Designing a nanobody against an ArnR1-like winged helix-turn-helix protein

The target is an ArnR1-like winged helix-turn-helix domain-containing protein from Capnocytophaga.

Target sequence: MLLEEKIYLLQLIRDVNKGEEVSIPSIDRRIIRKYPEIIYQGKLKMYLSDLEEEGYLAFVDAITLQLTQKGKDCLTLYKPQQE

Starting nanobody, numbered sequentially along the chain: QVQLQESGGGLVQPGGSLRLSCAASGFTSSIKVMRWYRQAPGEEREFVAFIITSDDSTNYADSVKGRFTISRDNGKNTLYLQMNSLKPEDTAVYFCVARFGWLSASWGQGTQVTVSS

The two are predicted to dock like this:
């Protein structure tokens, strides 16, 4: 998983209900638009599981995500390079 | 495998308090999230609260916010639900659940809480 894909996924989850109880169906279409390979190659659950293992989020049920404080802090500290 | 055993349920008057416990045994280091659910007769199962094991962050259903507190002991093998200012509508079987990511969860058998005058 590329760093920009990781940051995008965390940002997307934060933007839905402040990262609280975010359903995967609620974000699928935005992921398809930006990174269709994540969806069409079936990588999303594996990528989200990797983020959970690193402590950035948790599966609160099979399809519902909660952003952790570490996940929120990661986004606050991230500074993208200029173009 | 993880086994969960709830205790602490019982009969209590409105305005009273109870503390539910959920003892976890087995491969408890793999638990990512612990949750409390409840189910009253003839109703769907209702989310009550959860705690994320990596940072101990918590969340609550609006119906219990401010009255219930989810917590874990320092050994991290026992989950608690402190239930204050109990109301008749809190009457239900309360279930403890441990999650291991998106693929699996373990459920306790439940403990009955009855709030009646």
């Amino acid at each position: 998983m590329l760093l920009e894909e990781k940051i995008y996924l965390l940002q997307l989850i934060r933007d839905v209900n402040k990262g609280e109880e975010v359903s995967i169906p609620s974000i699928d279409r935005r992921i398809i638009r930006k990174y269709p390979e994540i969806i069409y190659q079936g990588k999303l659950k594996m990528y989200l599981s990797d983020l959970e293992e690193e402590g950035y989020l948790a599966f609160v049920d099979a399809i519902t995500l909660q952003l952790t404080q570490k996940g929120k802090d990661c986004l606050t500290l991230y500074k993208p390079q200029q173009e | 495998q993880v086994q969960l055993q709830e205790s602490g349920g019982g009969l209590v008057q409105p305005g009273g308090s109870l503390r539910l416990s959920c003892a976890a045994s087995g491969f408890t280091s793999s638990i990512k999230v612990m949750r409390w659910y409840r189910q009253a007769p003839g109703e769907e199962r209702e989310f009550v609260a959860f705690i994320i094991t990596s940072d101990d962050s918590t969340n609550y259903a609006d119906s219990v916010k401010g009255r219930f507190t989810i917590s874990r002991d320092n050994g991290k093998n026992t989950l608690y639900l402190q239930m204050n200012s109990l109301k008749p509508e809190d009457t239900a079987v309360y279930f403890c659940v441990a999650r291991f990511g998106w693929l699996s969860a373990s459920w306790g058998q439940g403990t009955q809480v009855t709030v009646s005058s």

All structures and binding outcomes here are computed predictions, not measurements.

1. What is the expected binding outcome of p.Asn59Gln in the nanobody's CDR2? Binding probably diminishes. In the parent, here the starting design, Asn59 hydrogen-bonds to Glu21 in a target loop. Glutamine offers the same amide on a longer arm, but the mutant cannot be placed reliably on the target, so the cause is unclear. The parent stays.

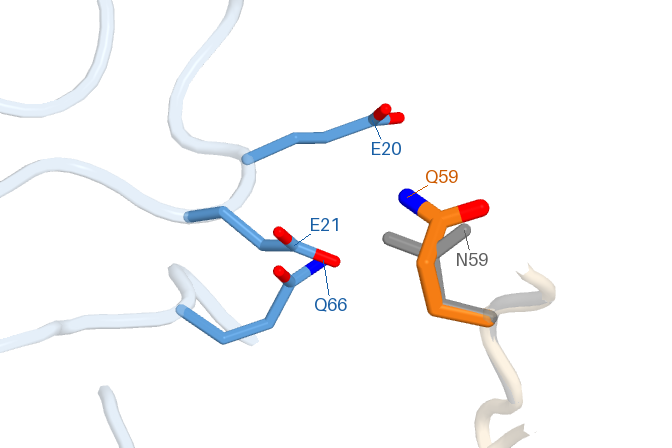
p.Asn59Gln is overlaid on the parent's pose near target Glu20, Glu21 and Gln66, with the old side chain gray, the new one orange and target residues blue. Only one of the repeated predictions is pictured each time, with dashes for its possible hydrogen bonds; the text counts only contacts that most of the models share.

2. Which way do p.Phe50Asp in CDR2 and p.Trp102Gln in CDR3 together shift affinity? Downward, by prediction. Phe50 rests against the target's Glu21, Val60 and Gln66, while Trp102 lies against its Lys45 and Phe59 and hydrogen-bonds to Ser49. The mutant has no dependable binding mode. Losing both rings, or bringing an acid near Glu21, could be responsible, but the effects cannot be separated.

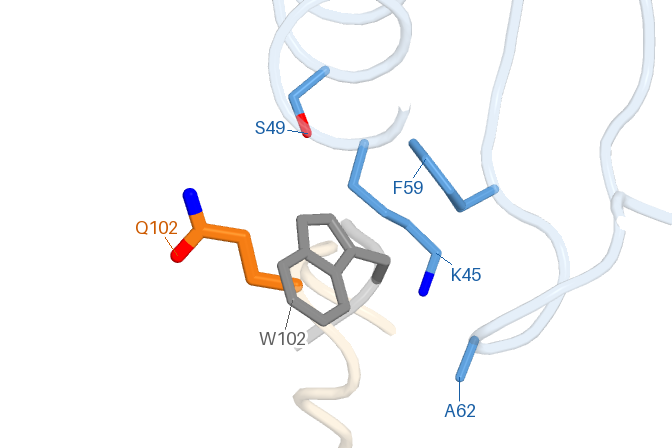
p.Trp102Gln is overlaid on the parent's pose beside target Lys45, Ser49, Phe59 and Ala62.

3. If p.Arg99Lys and p.Gly101Trp, both in CDR3, were the only differences from the parent, would binding stay the same? No, it is predicted to decrease. Arg99 lies against the target's strand residues Val60 and Asp61, and Gly101 only grazes its Glu52 and Phe59. The mutant's position is uncertain. Lysine keeps the charge but lacks arginine's flat guanidinium, and tryptophan may crowd the interface; either could matter.

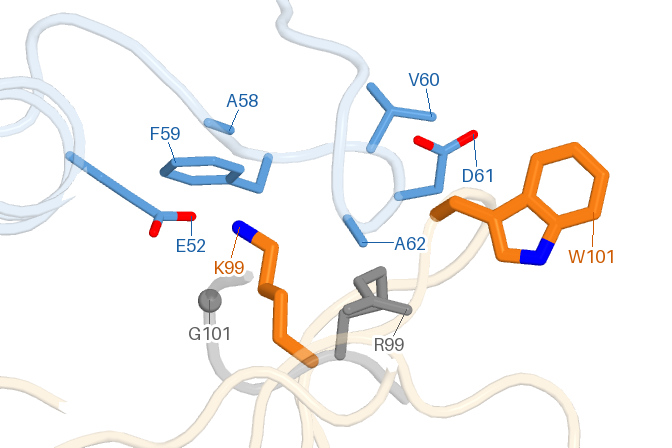
p.Arg99Lys and p.Gly101Trp are shown with target Glu52 and the stretch from Ala58 to Ala62.

4. What should we expect of p.Val33Gly in CDR1? Probably weaker binding. Val33 makes a hydrophobic contact with the target's Val60. Glycine removes that side chain and loosens the backbone, which may be why no convincing complex emerges.

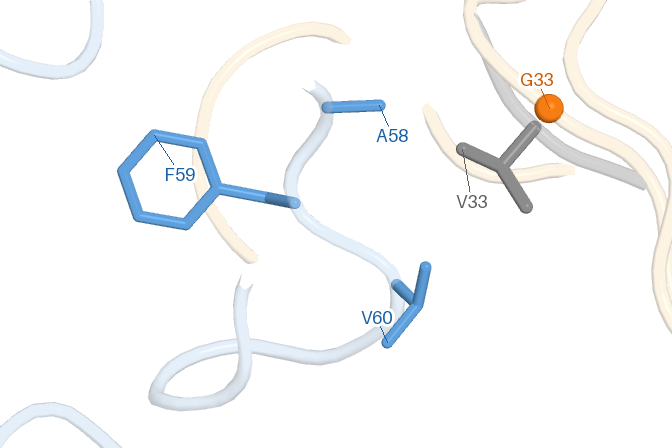
p.Val33Gly is overlaid on the parent's pose near target Ala58, Phe59 and Val60.

5. In which direction do p.Phe50Pro and p.Ser54Glu, both in CDR2, move affinity? It likely drops. Phe50 covers the target's Glu21, Val60 and Gln66, whereas Ser54 just brushes its Thr68. No trustworthy arrangement is found for the mutant. Proline removes the ring and can distort a strand, though the added acid may also contribute.

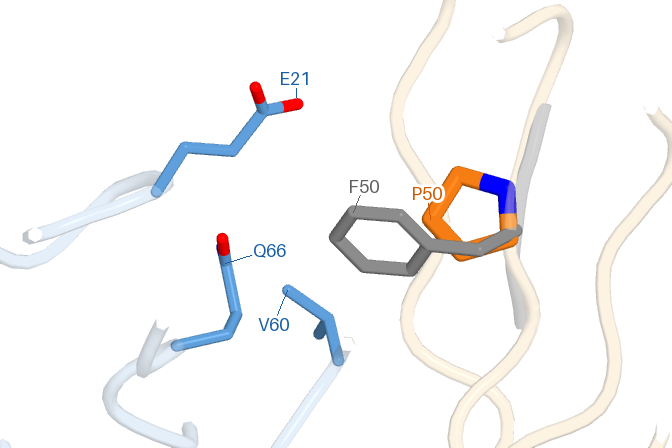
p.Phe50Pro is overlaid on the parent's pose beside target Glu21, Val60 and Gln66.

6. Would binding remain the same with p.Arg35Val in CDR1 alone? No, it is expected to decrease. Arg35 leans on the target's Val60 and hydrogen-bonds to its backbone. Valine is short and has no side-chain donor, so losing that bond plausibly explains why the mutant finds no settled position.

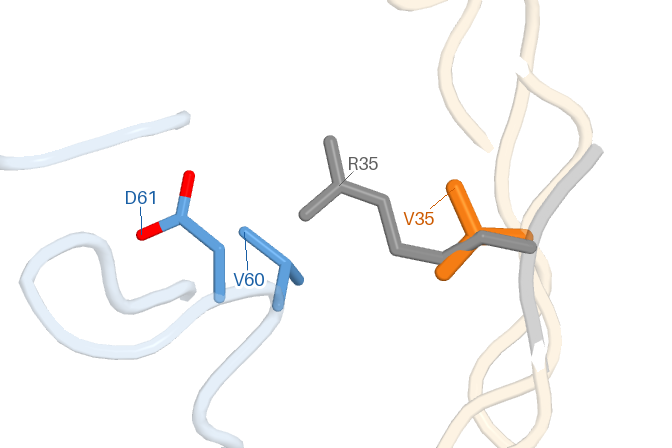
p.Arg35Val is shown with target Val60 and Asp61.

7. What is the likely outcome of p.Phe50Gly? Predicted binding diminishes, and the complex is no longer well defined. This time the CDR2 ring is removed with no accompanying substitution, which suggests that its coverage of the target's Glu21, Val60 and Gln66 matters in itself.

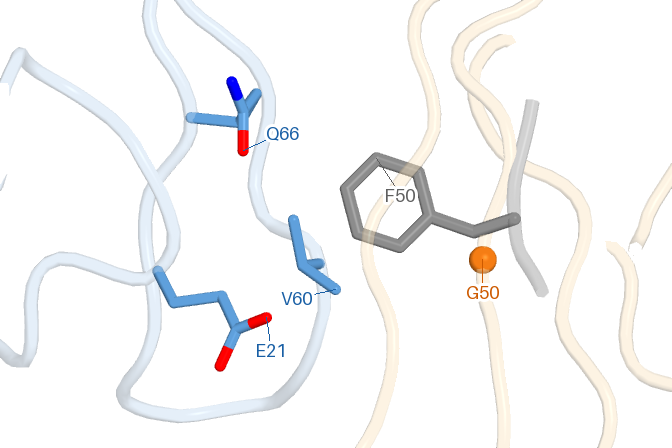
p.Phe50Gly is shown with target Glu21, Val60 and Gln66.

8. Which way does p.Trp102Met in CDR3 shift affinity? Likely downward. Methionine is hydrophobic and flexible, but it cannot donate the hydrogen bond that Trp102 makes to the target's helical Ser49. The mutant has no reliable placement, so a nonpolar chain alone seems insufficient beside the target's Lys45 and Phe59.

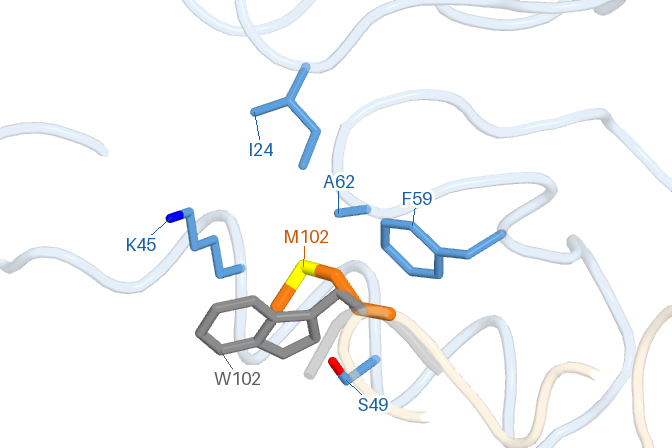
p.Trp102Met is shown among target Ile24, Lys45, Ser49, Phe59 and Ala62.

9. If p.Trp102Arg were the only difference, would binding remain the same? No, it is predicted to increase. Arg102 keeps tryptophan's contacts with the target's Lys45 and Phe59 and gives up the bond to Ser49. It also reaches the target's loop residue Ala62 and hydrogen-bonds to its backbone, while the nanobody's Asp55 settles against target Gln69. These gains appear to outweigh having a positive charge near Lys45. This mutant becomes the parent.

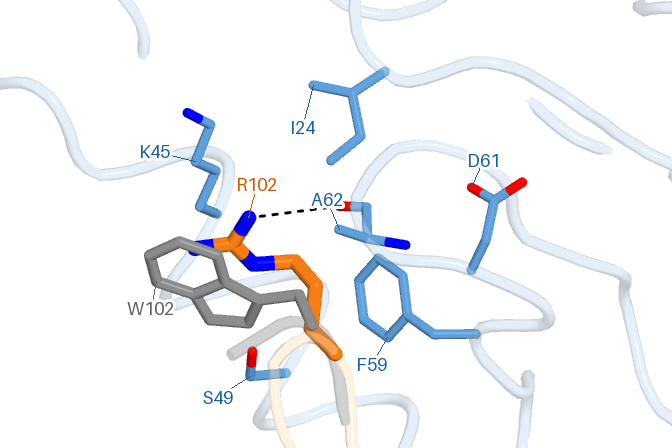
p.Trp102Arg is shown with target Lys45, Ser49, Phe59 and Ala62.

10. What is the expected outcome of p.Arg35Lys in CDR1? Probably much improved binding. Lys35 preserves the hydrogen bond to the backbone of target Val60 but no longer presses against that residue as arginine does. A slimmer donor may fit more easily, although the contacts alone do not explain so large a gain. The substitution joins Arg102 in the parent.

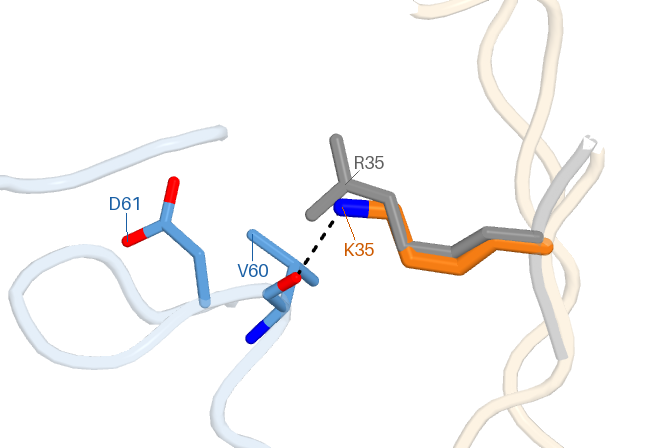
p.Arg35Lys is shown with target Val60 and Asp61.

11. How do p.Asn59Gln in CDR2 and p.Gly101Ser in CDR3 together shift affinity? Upward, by prediction. Where Asn59 hydrogen-bonds to the target's Glu21, the longer Gln59 lies against it and bonds to Glu20 instead. Ser101 skims target Glu52 and loses glycine's faint contact with Phe59. Since p.Asn59Gln alone fares worse in the starting design, the gain may depend on Ser101, on the earlier substitutions or on both. The pair is carried forward.

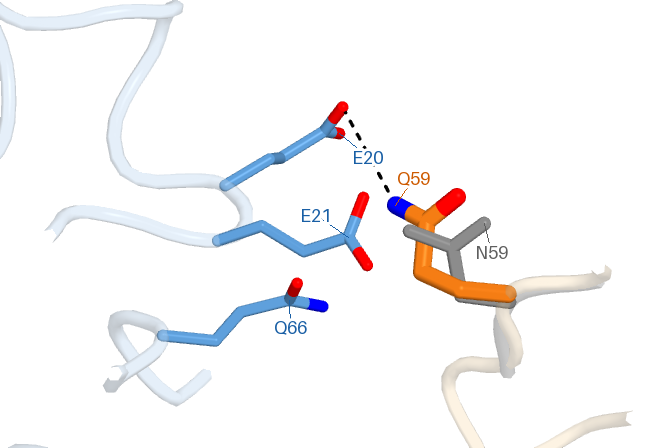
p.Asn59Gln is shown with target Glu20, Glu21 and Gln66.

12. Would p.Arg102Leu in CDR3 leave binding as it is? No, a large decrease is predicted. Leucine removes the like charge near the target's Lys45, but it cannot match arginine's reach across Phe59 or its bond to the Ala62 backbone. No credible complex results. As with methionine, the missing donor is a plausible cause, and the parent keeps arginine.

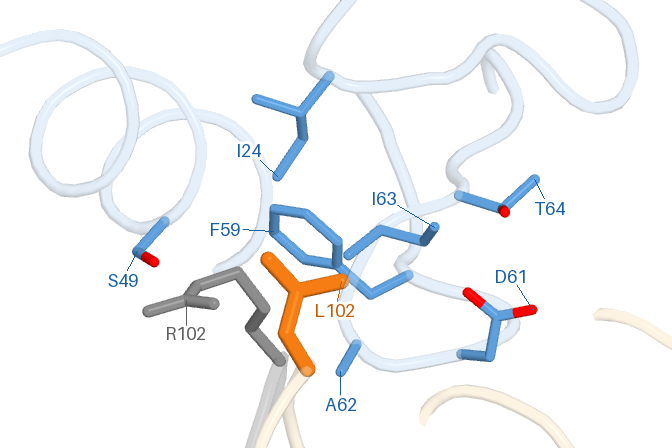
p.Arg102Leu is overlaid on the parent's pose near target Ile24, Ser49, Phe59 and Ala62.

13. What is the expected binding outcome of p.Ser57Glu in CDR2? Probably much weaker binding. Ser57 makes only glancing contact with the target's Gln66, and Glu57 is similarly marginal against Gln66 and Gln69. These contacts do not account for the loss. An extra negative charge may be unwelcome near the nanobody's own Asp55 or the target's acidic residues.

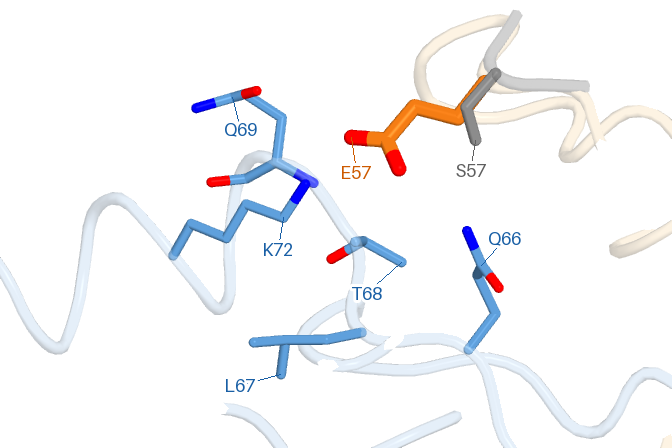
p.Ser57Glu is shown with target Gln66, Thr68, Gln69 and Lys72.

14. In which direction does p.Lys32Leu in CDR1 move affinity? It likely drops. Lys32 lies along Glu52 and Glu53 on a target helix and forms a salt bridge with Glu53. Leucine retains only the Glu52 contact. The backbone of the nanobody's Arg102 gains a hydrogen bond to Glu52, but this apparently does not repay the lost charge pair.

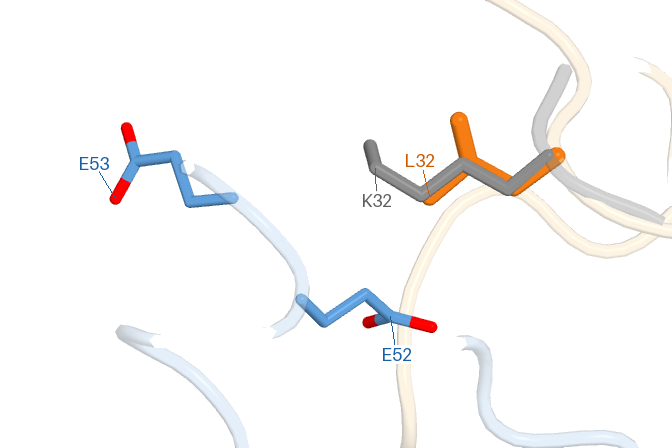
p.Lys32Leu is shown with target Glu52 and Glu53.

15. With p.Asp55Asn in CDR2 and p.Arg102Gly in CDR3, would binding remain the same? No, it is expected to fall sharply. Asp55 sits against the target's Gln69 and hydrogen-bonds to its backbone, while Arg102 spans target Lys45, Phe59 and Ala62. The mutant cannot be positioned with any certainty. Removing arginine is a likely contributor, given the leucine result, but the cost of neutralizing Asp55 is unknown.

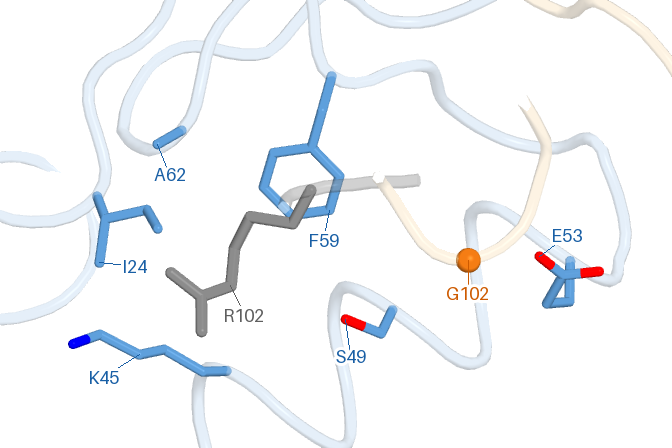
p.Arg102Gly is overlaid on the parent's pose near target Lys45, Ser49, Phe59 and Ala62.

16. What should we expect of p.Phe50Leu with p.Ile52Val in CDR2? Probably diminished binding. Leu50 still meets the target's Val60 but loses phenylalanine's contacts with Glu21 and Gln66. Ile52 fits against target Ala58 and Gln66, whereas Val52 only brushes these and Thr68. The nanobody's Ser57 gains a hydrogen bond to Gln66, yet the two smaller side chains together seem to leave the surface underfilled.

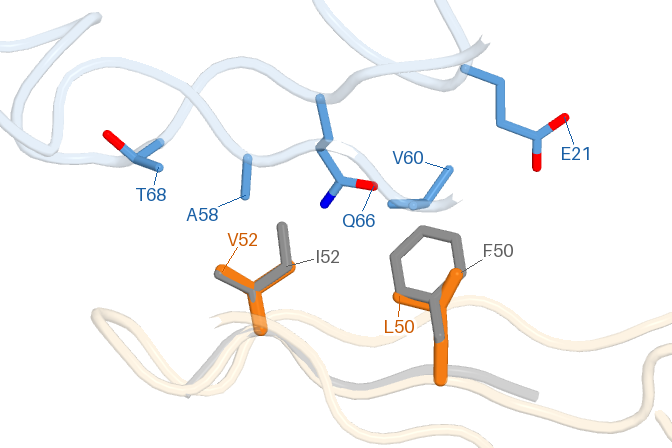
p.Phe50Leu and p.Ile52Val are shown with target Glu21, Ala58, Val60, Gln66 and Thr68.

17. Which way does p.Val33Gln in CDR1 shift affinity? Steeply downward, by prediction. A longer, polar side chain replaces the valine that meets target Val60, and no dependable binding mode remains. Taken with the glycine mutant, this suggests that the site suits a compact hydrophobic residue.

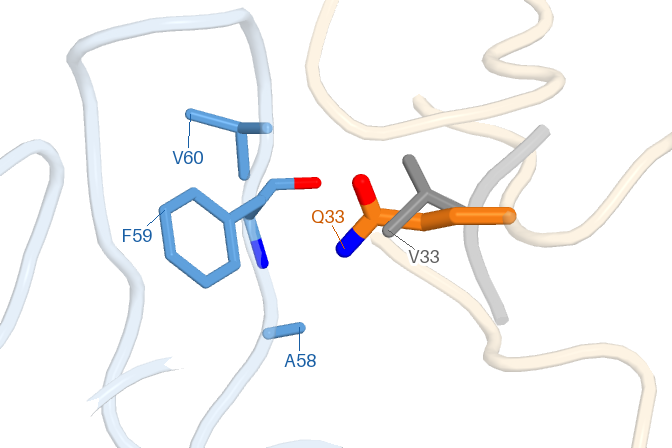
p.Val33Gln is shown with target Ala58, Phe59 and Val60.

18. If p.Leu103Phe in CDR3 were the only difference, would binding remain the same? No, it is predicted to decrease greatly. Leu103 hardly reaches the target's Ala62, whereas Phe103 rests against it, and Arg102 gains contact with target Ile24. Elsewhere, however, Lys32 stops lying against target Glu53, Phe50 leaves target Glu21, and Gln59 loses its bond to target Glu20. The larger ring may shift the whole nanobody, trading a local gain for wider losses.

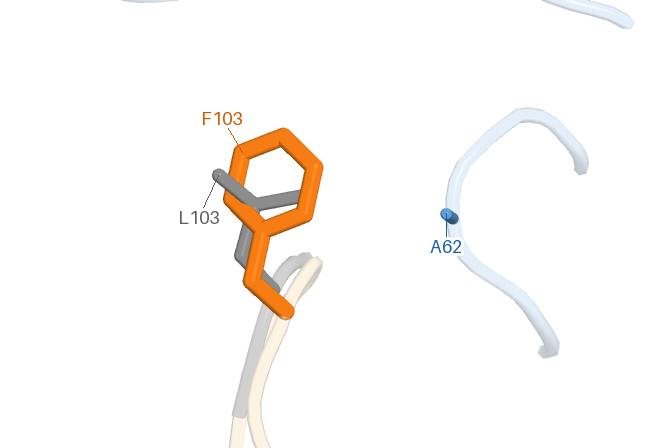
p.Leu103Phe is shown with target Ala62.

The best design overall is mutant 11, which carries p.Arg35Lys, p.Asn59Gln, p.Gly101Ser and p.Trp102Arg. It is predicted to bind far better than the starting nanobody, with a confidently modelled interface.

Final sequence: QVQLQESGGGLVQPGGSLRLSCAASGFTSSIKVMKWYRQAPGEEREFVAFIITSDDSTQYADSVKGRFTISRDNGKNTLYLQMNSLKPEDTAVYFCVARFSRLSASWGQGTQVTVSS

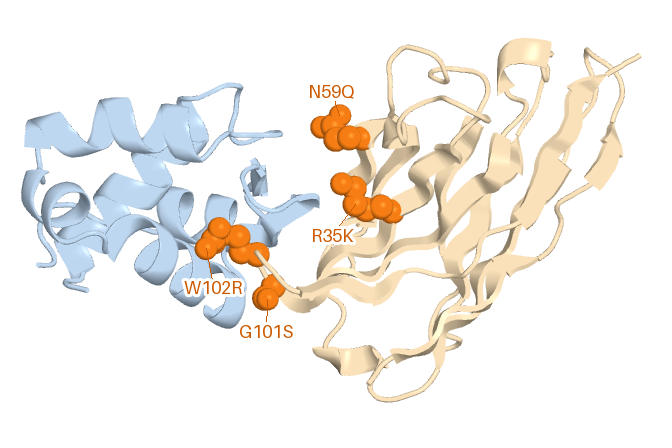
The final complex is shown with the target pale blue, the nanobody pale orange and the side chains that differ from the start as orange spheres.

What does this target want from a binder? The predictions favor hydrophobic cover over the strands that carry its Ala58, Val60 and Gln66, supplied by a compact Val33, an aromatic Phe50 and, less certainly, Ile52. They also favor long donors that reach the target's backbone: Lys35 to Val60, Arg99 to Phe59 and Arg102 to Ala62. The choice of donor matters, since lysine is strongly preferred to arginine at nanobody position 35.

Around this core, the predictions favor a positive charge at nanobody position 32 to pair with target Glu53. Asp55 engages target Gln69, and Gln59, favored here in company with Ser101, engages target Glu20 and Glu21, though neither has a benefit shown in isolation. In the nanobody, the predictions argue against shrinking Phe50, putting glycine or glutamine at 33, using side chains without a donor at 35 or 102, adding glutamate at 57 and enlarging Leu103 to phenylalanine.